Interviewer: The target is a VRR-NUC domain-containing protein from Sporomusa: MDNFLRIQKQPEPSETEILRGIRQYLQIHGWFVIRHHQGLGSHKGLSDLTAIRNGVTVYIEVKKPKGYQSSAQKKFQADVEVHGARYILAKGIEDIKCLCDRVG

The starting binder is a nanobody: QVQLQESGGGLVQAGGSLRLSCAASGTIGKIIIMGWYRQAPGKERELVASIILGILINYADSVKGRFTISRDNAKNTVYLQMNSLKPEDTAVYYCAVEVYSRGRGGKSYDYWGQGTQVTVSS

In silico complex, binder last:
Amino acid sequence: MDNFLRIQKQPEPSETEILRGIRQYLQIHGWFVIRHHQGLGSHKGLSDLTAIRNGVTVYIEVKKPKGYQSSAQKKFQADVEVHGARYILAKGIEDIKCLCDRVG
Amino acid sequence: QVQLQESGGGLVQAGGSLRLSCAASGTIGKIIIMGWYRQAPGKERELVASIILGILINYADSVKGRFTISRDNAKNTVYLQMNSLKPEDTAVYYCAVEVYSRGRGGKSYDYWGQGTQVTVSS
């Protein structure tokens, strides 16, 4: 890996970069976005983001393209959906564009 | 309205390089995504590379390590540096942008360029 011809090398985006992109994209489109940090009082499996607009609540779990949910995250998804909230497993911007108003 | 003008296409031998440019002009809201797509004869248009909000950069697997996308925000211009070109890269390359406009009902709009031909000979 120690070749210093670096103009052709591109790192894969991190989960943090994907999350920041999703958060900003949703904020531009009028969503109020809360970023969650896990702590002692946090619900097990809590998603990375909650997005709220016009009374609609969407929980968003961010993963890299090859990532998957833990069992706690799957349980959380089931619980919020049974109570009428939406849940999205997002691996990139394309997975959340359905939440935004678009023309053409 | 937004107009997109691609340039930099042409004929090149395998192993060579080209740099595509796309300048956005006209009445412009906030450009939140800039990208390059390509379409070869008989195939569906595919994403090649995109920059989202200057934060998230995506590449198709087939071009990773060979192509680099970049943007010049002052010029509203996106570039695609294409190195180590292969005959399989032959296609019409399209610039595309997503623009968000608060003054037009707070919506996003997609705009496309007319395309520039890239031909890679063996």

Where do they meet?

Designer: Every structure and outcome here is computed, and nothing is measured. Numbering runs sequentially along each chain, without an antibody scheme. The binder's CDR2 loop lies against a target helix carrying E17, I18, Q24, Y25 and I28. CDR1 also reaches Y25, while CDR3 extends to H29 and the target's tail, D101 to V103. Replacements are always in the binder, and the residues they touch are the target's.

Interviewer: Take I32V with L56P. I32 rests on Y25, and L56 on P13, E17 and I18. If built, would this design be expected to outbind the start?

Designer: Probably not; it would fall far short, with no reliable placement on the target. Proline may distort CDR2, or the shorter valine may cover Y25 poorly.

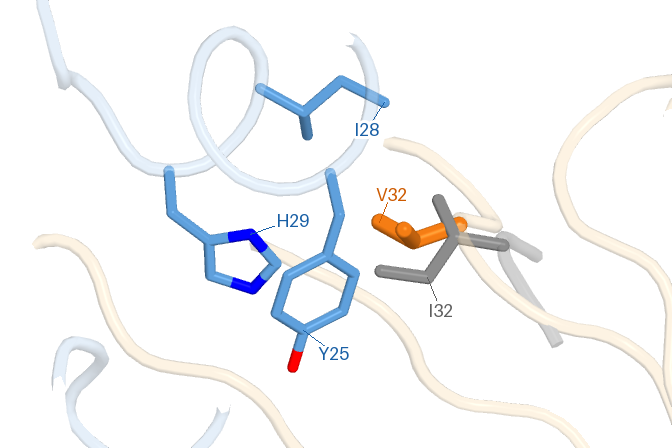
I32V is shown with the old side chain gray, the new one orange, and target Y25, I28 and H29 blue. These views use one predicted model apiece and draw its polar contacts as dashes; the text follows the consensus of the predictions, so the two can differ.

Interviewer: Again from the start, consider L56I with D110I, where D110 forms a salt bridge with R102. Does this design hold on more tightly?

Designer: Seemingly yes, and the prediction makes it the best design so far. I56 keeps leucine's partners and adds G21. I110 trades the salt bridge for contact with G104 and a backbone hydrogen bond to V103. Either the helix coverage or the pairing with the tail could explain the gain.

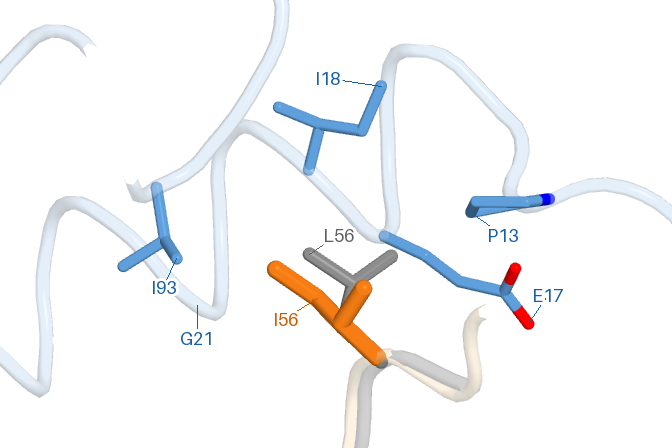
L56I is shown beside target P13, E17, I18, G21 and I93.

Interviewer: Building on that, I32L changes a Y25 contact, and I56L restores leucine beside P13 and the helix. Is binding gained or reduced?

Designer: Neither; predicted binding is about unchanged, so neither replacement is kept. L32 adds I28, but L56 loses P13 and binder E98 loses its salt bridge with K97. The gains and losses may cancel.

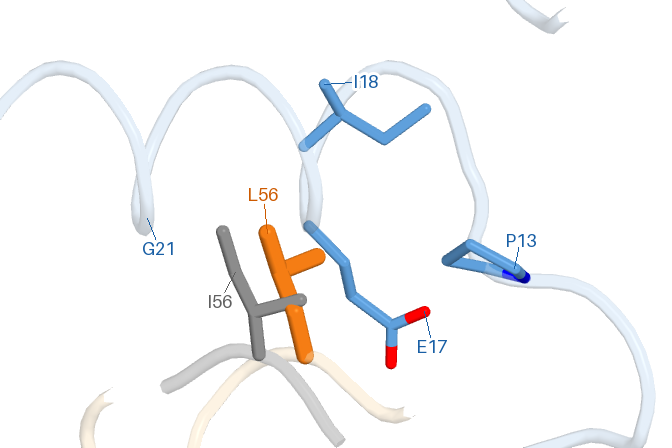
I56L is shown beside target P13, E17, I18 and G21.

Interviewer: What about I33V with S108T? I33 grazes Y25 and K97. S108 hydrogen-bonds to H29, touches R102 and pairs its backbone with D101 and V103. Is the effect on affinity positive, negative or null?

Designer: Strongly negative in the prediction, which finds no convincing complex. Threonine keeps a hydroxyl, but its extra methyl might crowd the site. Shortening I33 could also contribute.

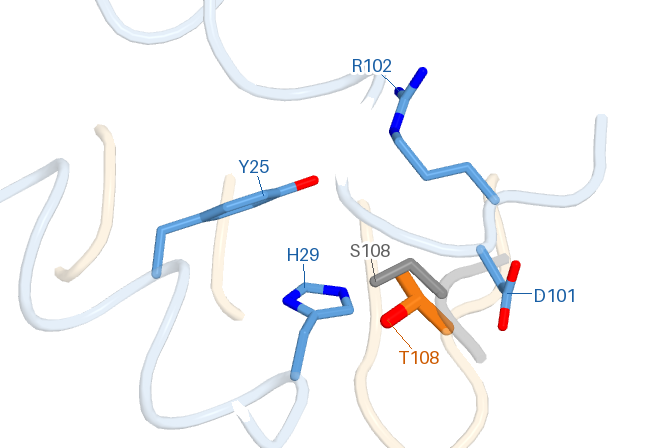
S108T is laid onto the earlier design's pose, near target Y25, H29, D101 and R102.

Interviewer: Now Y100W with I110F. Y100 lies against I28 and H29 and hydrogen-bonds to the I28 backbone, while I110 meets V103 and G104. Tell me plainly whether this helps or harms binding.

Designer: It harms predicted binding severely, leaving the binder's position uncertain. Tryptophan lacks tyrosine's hydroxyl and both side chains grow, so a lost bond or crowding is plausible.

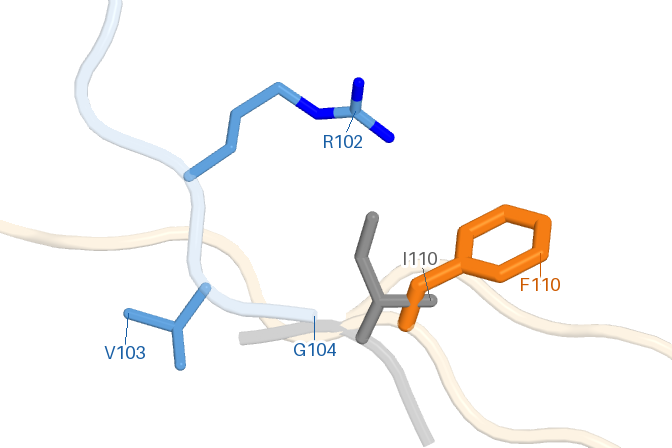
I110F is shown beside target R102, V103 and G104.

Interviewer: Consider I52F with I57P. I52 touches only I93, and I57 just brushes P13. Is this design predicted to outbind the best design so far?

Designer: Most likely, yes, and both replacements carry forward. The binder shifts, with F52 spanning G21, Q24, Y25, I28 and I93, and P57 settling on P13. The ring probably fills space beside G21, which has no side chain, while proline may steady the loop. Their shares can't be separated.

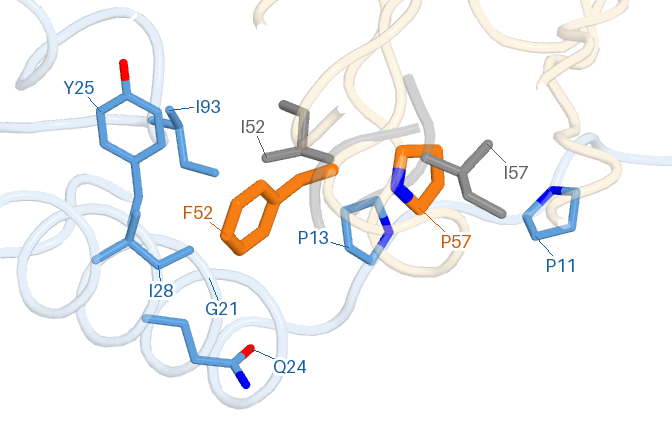
I52F and I57P are shown with target P13, G21, Q24, Y25, I28 and I93.

Interviewer: From there, F52L alters that broad contact, and I110D alters the residue against R102, V103 and G104. Does the grip tighten?

Designer: Seemingly not; the modelled grip loosens greatly. L52 reaches only G21 and I93, while D110 regains the R102 salt bridge. That charge pair apparently cannot repay the lost helix packing and tail hydrogen bond.

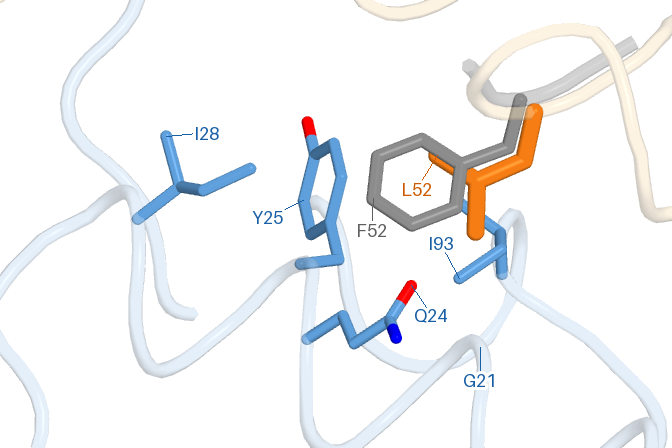
F52L is shown beside target G21, Q24, Y25, I28 and I93.

Interviewer: Suppose I110D comes with I56P instead. I56 now only skims P13 and the helix. Is binding gained or reduced?

Designer: Reduced, in the prediction. The binder shifts, P56 touches E17, and D110 again bridges to R102 without bonding to V103. Both designs restoring aspartate fall behind, which suggests that isoleucine suits the tail better, though neither isolates it.

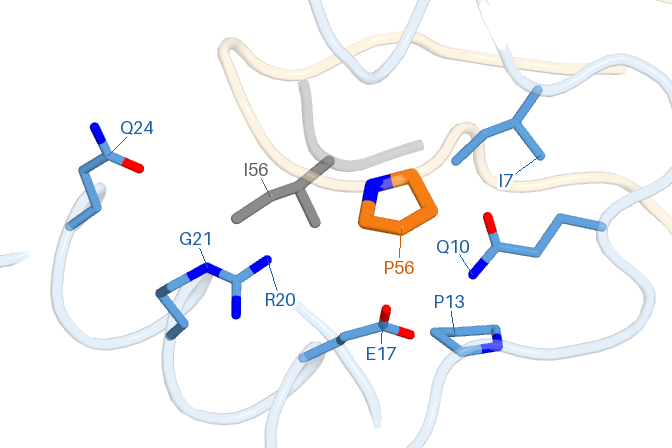
I56P is shown with target P13, E17, R20, G21 and Q24.

Interviewer: Next is E98D with I110T. E98 leans on Y25, hydrogen-bonds to it and forms a salt bridge with R102; I110 lies along the tail. Is the effect on affinity positive, negative or null?

Designer: Negative by a wide computed margin, with no dependable binding position. Aspartate keeps the charge but is one carbon shorter, perhaps too short to reach both partners. Threonine also offers the tail less nonpolar surface.

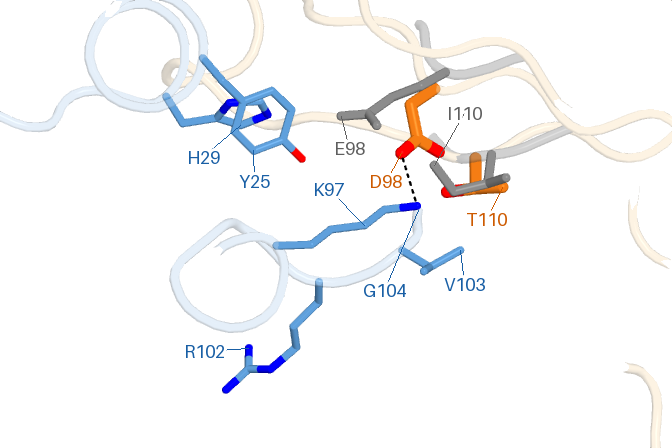
E98D and I110T are shown with target Y25, K97, R102, V103 and G104.

Interviewer: Take I56L with G103S. I56 has only those glancing contacts, and binder G103 has no steady partner. Does this help or harm?

Designer: It helps predicted binding, giving a new best design so far. L56 nestles against P13, E17 and I18, while S103 still has no lasting contact. Leucine may fit better since the shift that came with F52 and P57, though serine could act indirectly through loop shape.

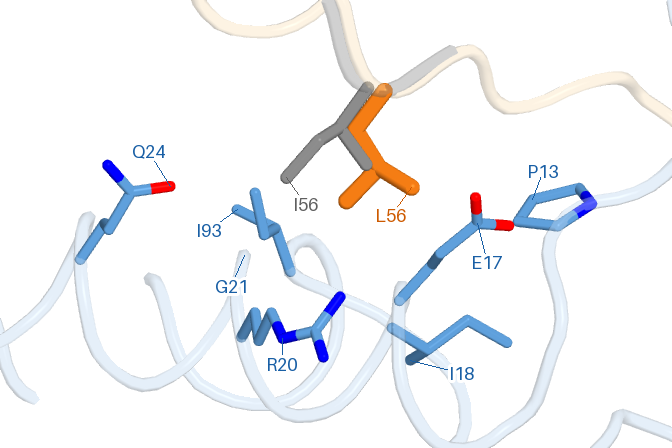
I56L is shown with target P13, E17, I18, G21 and I93.

Interviewer: On that background, consider F52Y with L53I. F52 covers the helix and I93, and L53 hardly reaches Q24. If built, would this design be expected to bind better?

Designer: Probably not; it is predicted to fall far short. Y52 gains a hydrogen bond to the Y25 backbone but loses I28, and I53 remains marginal. Burying a hydroxyl may cost more than the bond returns, or isoleucine's branching may strain the loop.

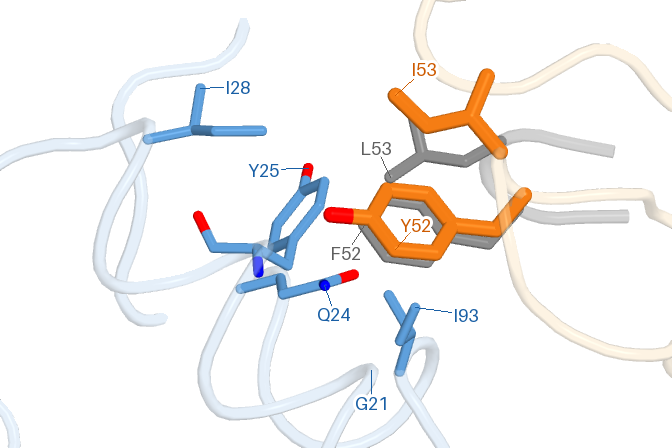
F52Y and L53I are shown with target G21, Q24, Y25, I28 and I93.

Interviewer: And S50K with F52P? S50 lightly touches E94, while F52 has the same broad footprint. Does this design hold tighter?

Designer: Seemingly not; its predicted hold is far weaker, and no trustworthy arrangement emerges. Lysine could complement E94 but may be too long here. Proline removes the aromatic ring and restricts the backbone, which could undo the helix contact.

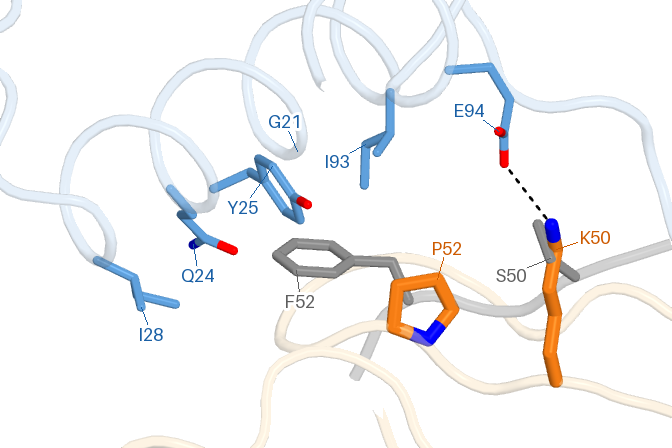
S50K and F52P are shown with target G21, Y25, I28, I93 and E94.

Interviewer: Y59S replaces a ring resting on Q10, and S108L replaces the serine bonded to H29 and the tail. Is binding gained or reduced with the pair?

Designer: Sharply reduced, as modelled. S59 lets go of Q10. L108 touches H29 and R102 and keeps the V103 backbone bond, but loses the hydrogen bonds to H29 and D101. Both ends of the interface probably suffer.

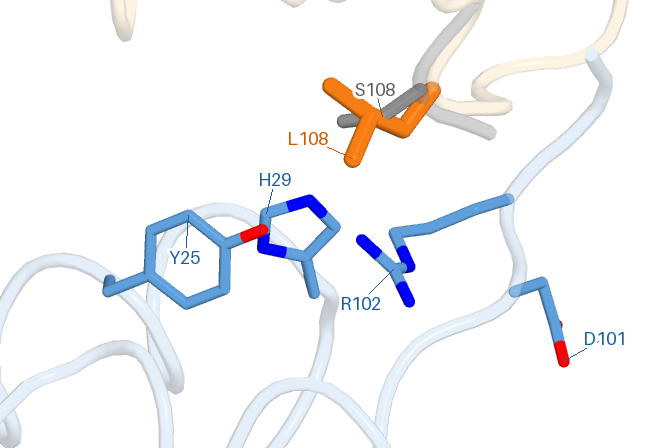
S108L is shown beside target Y25, H29, D101 and R102.

Interviewer: Consider I33T with Y109N. I33 now sits against Y25, and Y109 against V103. Is the effect on affinity positive, negative or null?

Designer: The expected effect is heavily negative, and the complex is too uncertain to read contacts from. Both replacements put smaller polar groups against largely nonpolar surfaces, which probably weakens packing.

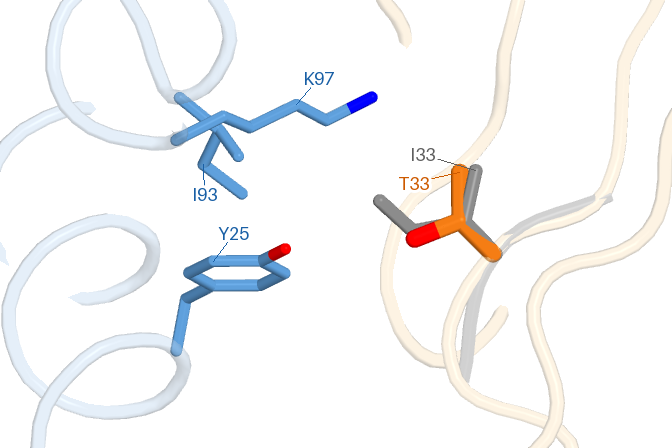
I33T is laid onto the earlier design's pose, near target Y25, I93 and K97.

Interviewer: S108Y with Y109W enlarges the residues facing H29 and V103. Plainly, does that help or harm?

Designer: It harms predicted binding greatly. Y108 keeps its backbone bonds and touches C100, D101 and R102, but loses the H29 bond. W109 stays on V103. Binder E98 also loses its R102 salt bridge, and binder I110 its V103 bond, so the bulk may displace neighbours.

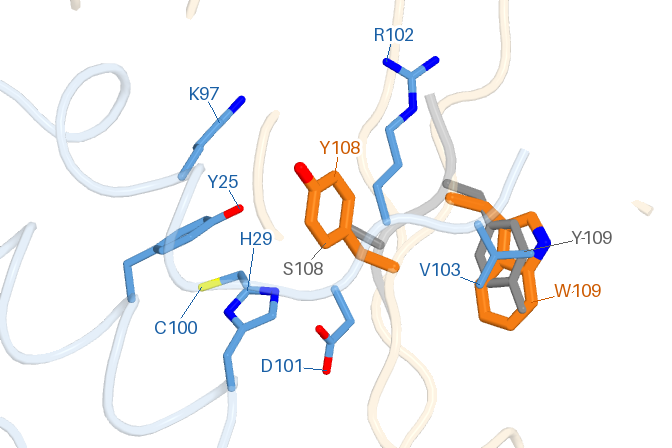
S108Y and Y109W are shown with target H29, C100, D101, R102 and V103.

Interviewer: Take S50N with Y59F. S50 is barely within reach of E94, and Y59 rests on Q10. Would this be expected to beat the best design so far at binding?

Designer: Most likely, yes, and both are kept. N50 hydrogen-bonds to E94, F59 stays on Q10, and binder P57 picks up P13 again. Asparagine plausibly spans a gap that serine cannot, and the tyrosine hydroxyl looks dispensable, but the gain belongs to the pair.

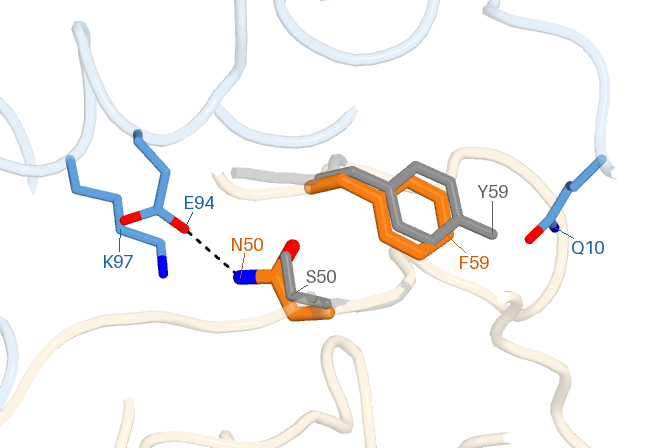
S50N and Y59F are shown with target Q10, E94 and K97.

Interviewer: From there, what about I33L with E98F? Both old residues touch Y25, and E98 also hydrogen-bonds to it and bridges to K97 and R102. Is the grip tighter?

Designer: Seemingly not; the computed grip is much looser, with no credible placement. Phenylalanine can make neither the salt bridges nor that hydrogen bond, a likely cost, although leucine's different shape may matter too.

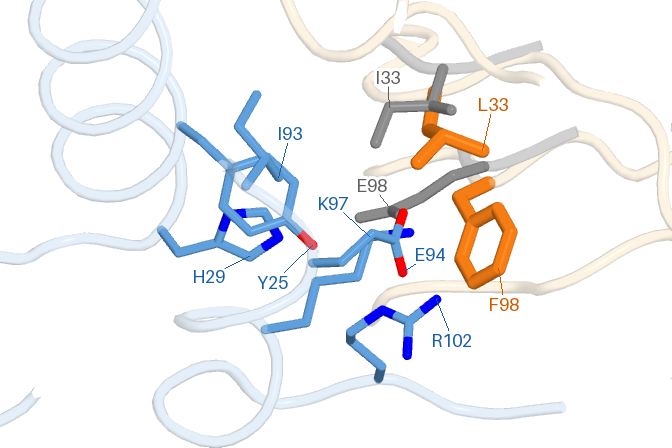
I33L and E98F are laid onto the earlier design's pose, near target Y25, I93, K97 and R102.

Interviewer: Consider Y100F with I110F. Y100 touches H29 and I28, bonding to the latter's backbone, and I110 meets R102, V103 and G104. Is binding gained or reduced?

Designer: Reduced, by prediction. F100 keeps both neighbours but lacks the hydrogen bond. F110 retains V103 and G104 but loses R102. Either loss could account for it.

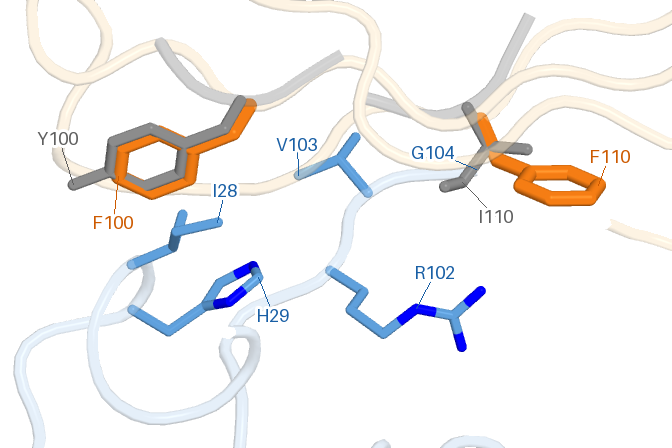
Y100F and I110F are shown with target I28, H29, R102, V103 and G104.

Interviewer: Which design comes out best overall?

Designer: The one carrying S50N, I52F, I57P, Y59F, G103S and D110I, with position 56 back at leucine. It is predicted to bind far better than the start, with a confidently modelled interface.

Its sequence is: QVQLQESGGGLVQAGGSLRLSCAASGTIGKIIIMGWYRQAPGKERELVANIFLGILPNFADSVKGRFTISRDNAKNTVYLQMNSLKPEDTAVYYCAVEVYSRSRGGKSYIYWGQGTQVTVSS

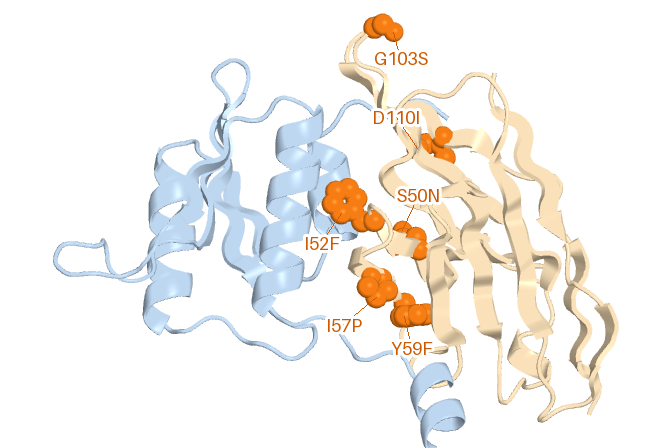
The whole final complex shows the target pale blue, the binder pale orange, and side chains that differ from the start as orange spheres.

Interviewer: So what does this target want from a binder?

Designer: Because the replacements come in pairs, preferences at single positions are inferences. Against the target's helix, the predictions favor nonpolar packing: phenylalanine at binder position 52, leucine at 56, and isoleucines at 32 and 33 beside target Y25. Binder P57 and F59 extend that surface to target P13 and Q10.

They also favor polar groups with suitable reach: binder N50 for target E94, E98 for Y25, K97 and R102, Y100 for the I28 backbone, and a small S108 for H29. Along the target's tail, they favor backbone pairing through binder S108 and I110, with Y109 packed between them, over a salt bridge from position 110.

The designs they disfavor put proline at 52 or 56, shrink the ring at 52 or give it a hydroxyl, shorten or neutralize E98, replace Y100, enlarge S108, or swap the packing residues at 33, 59 and 109 for small polar ones.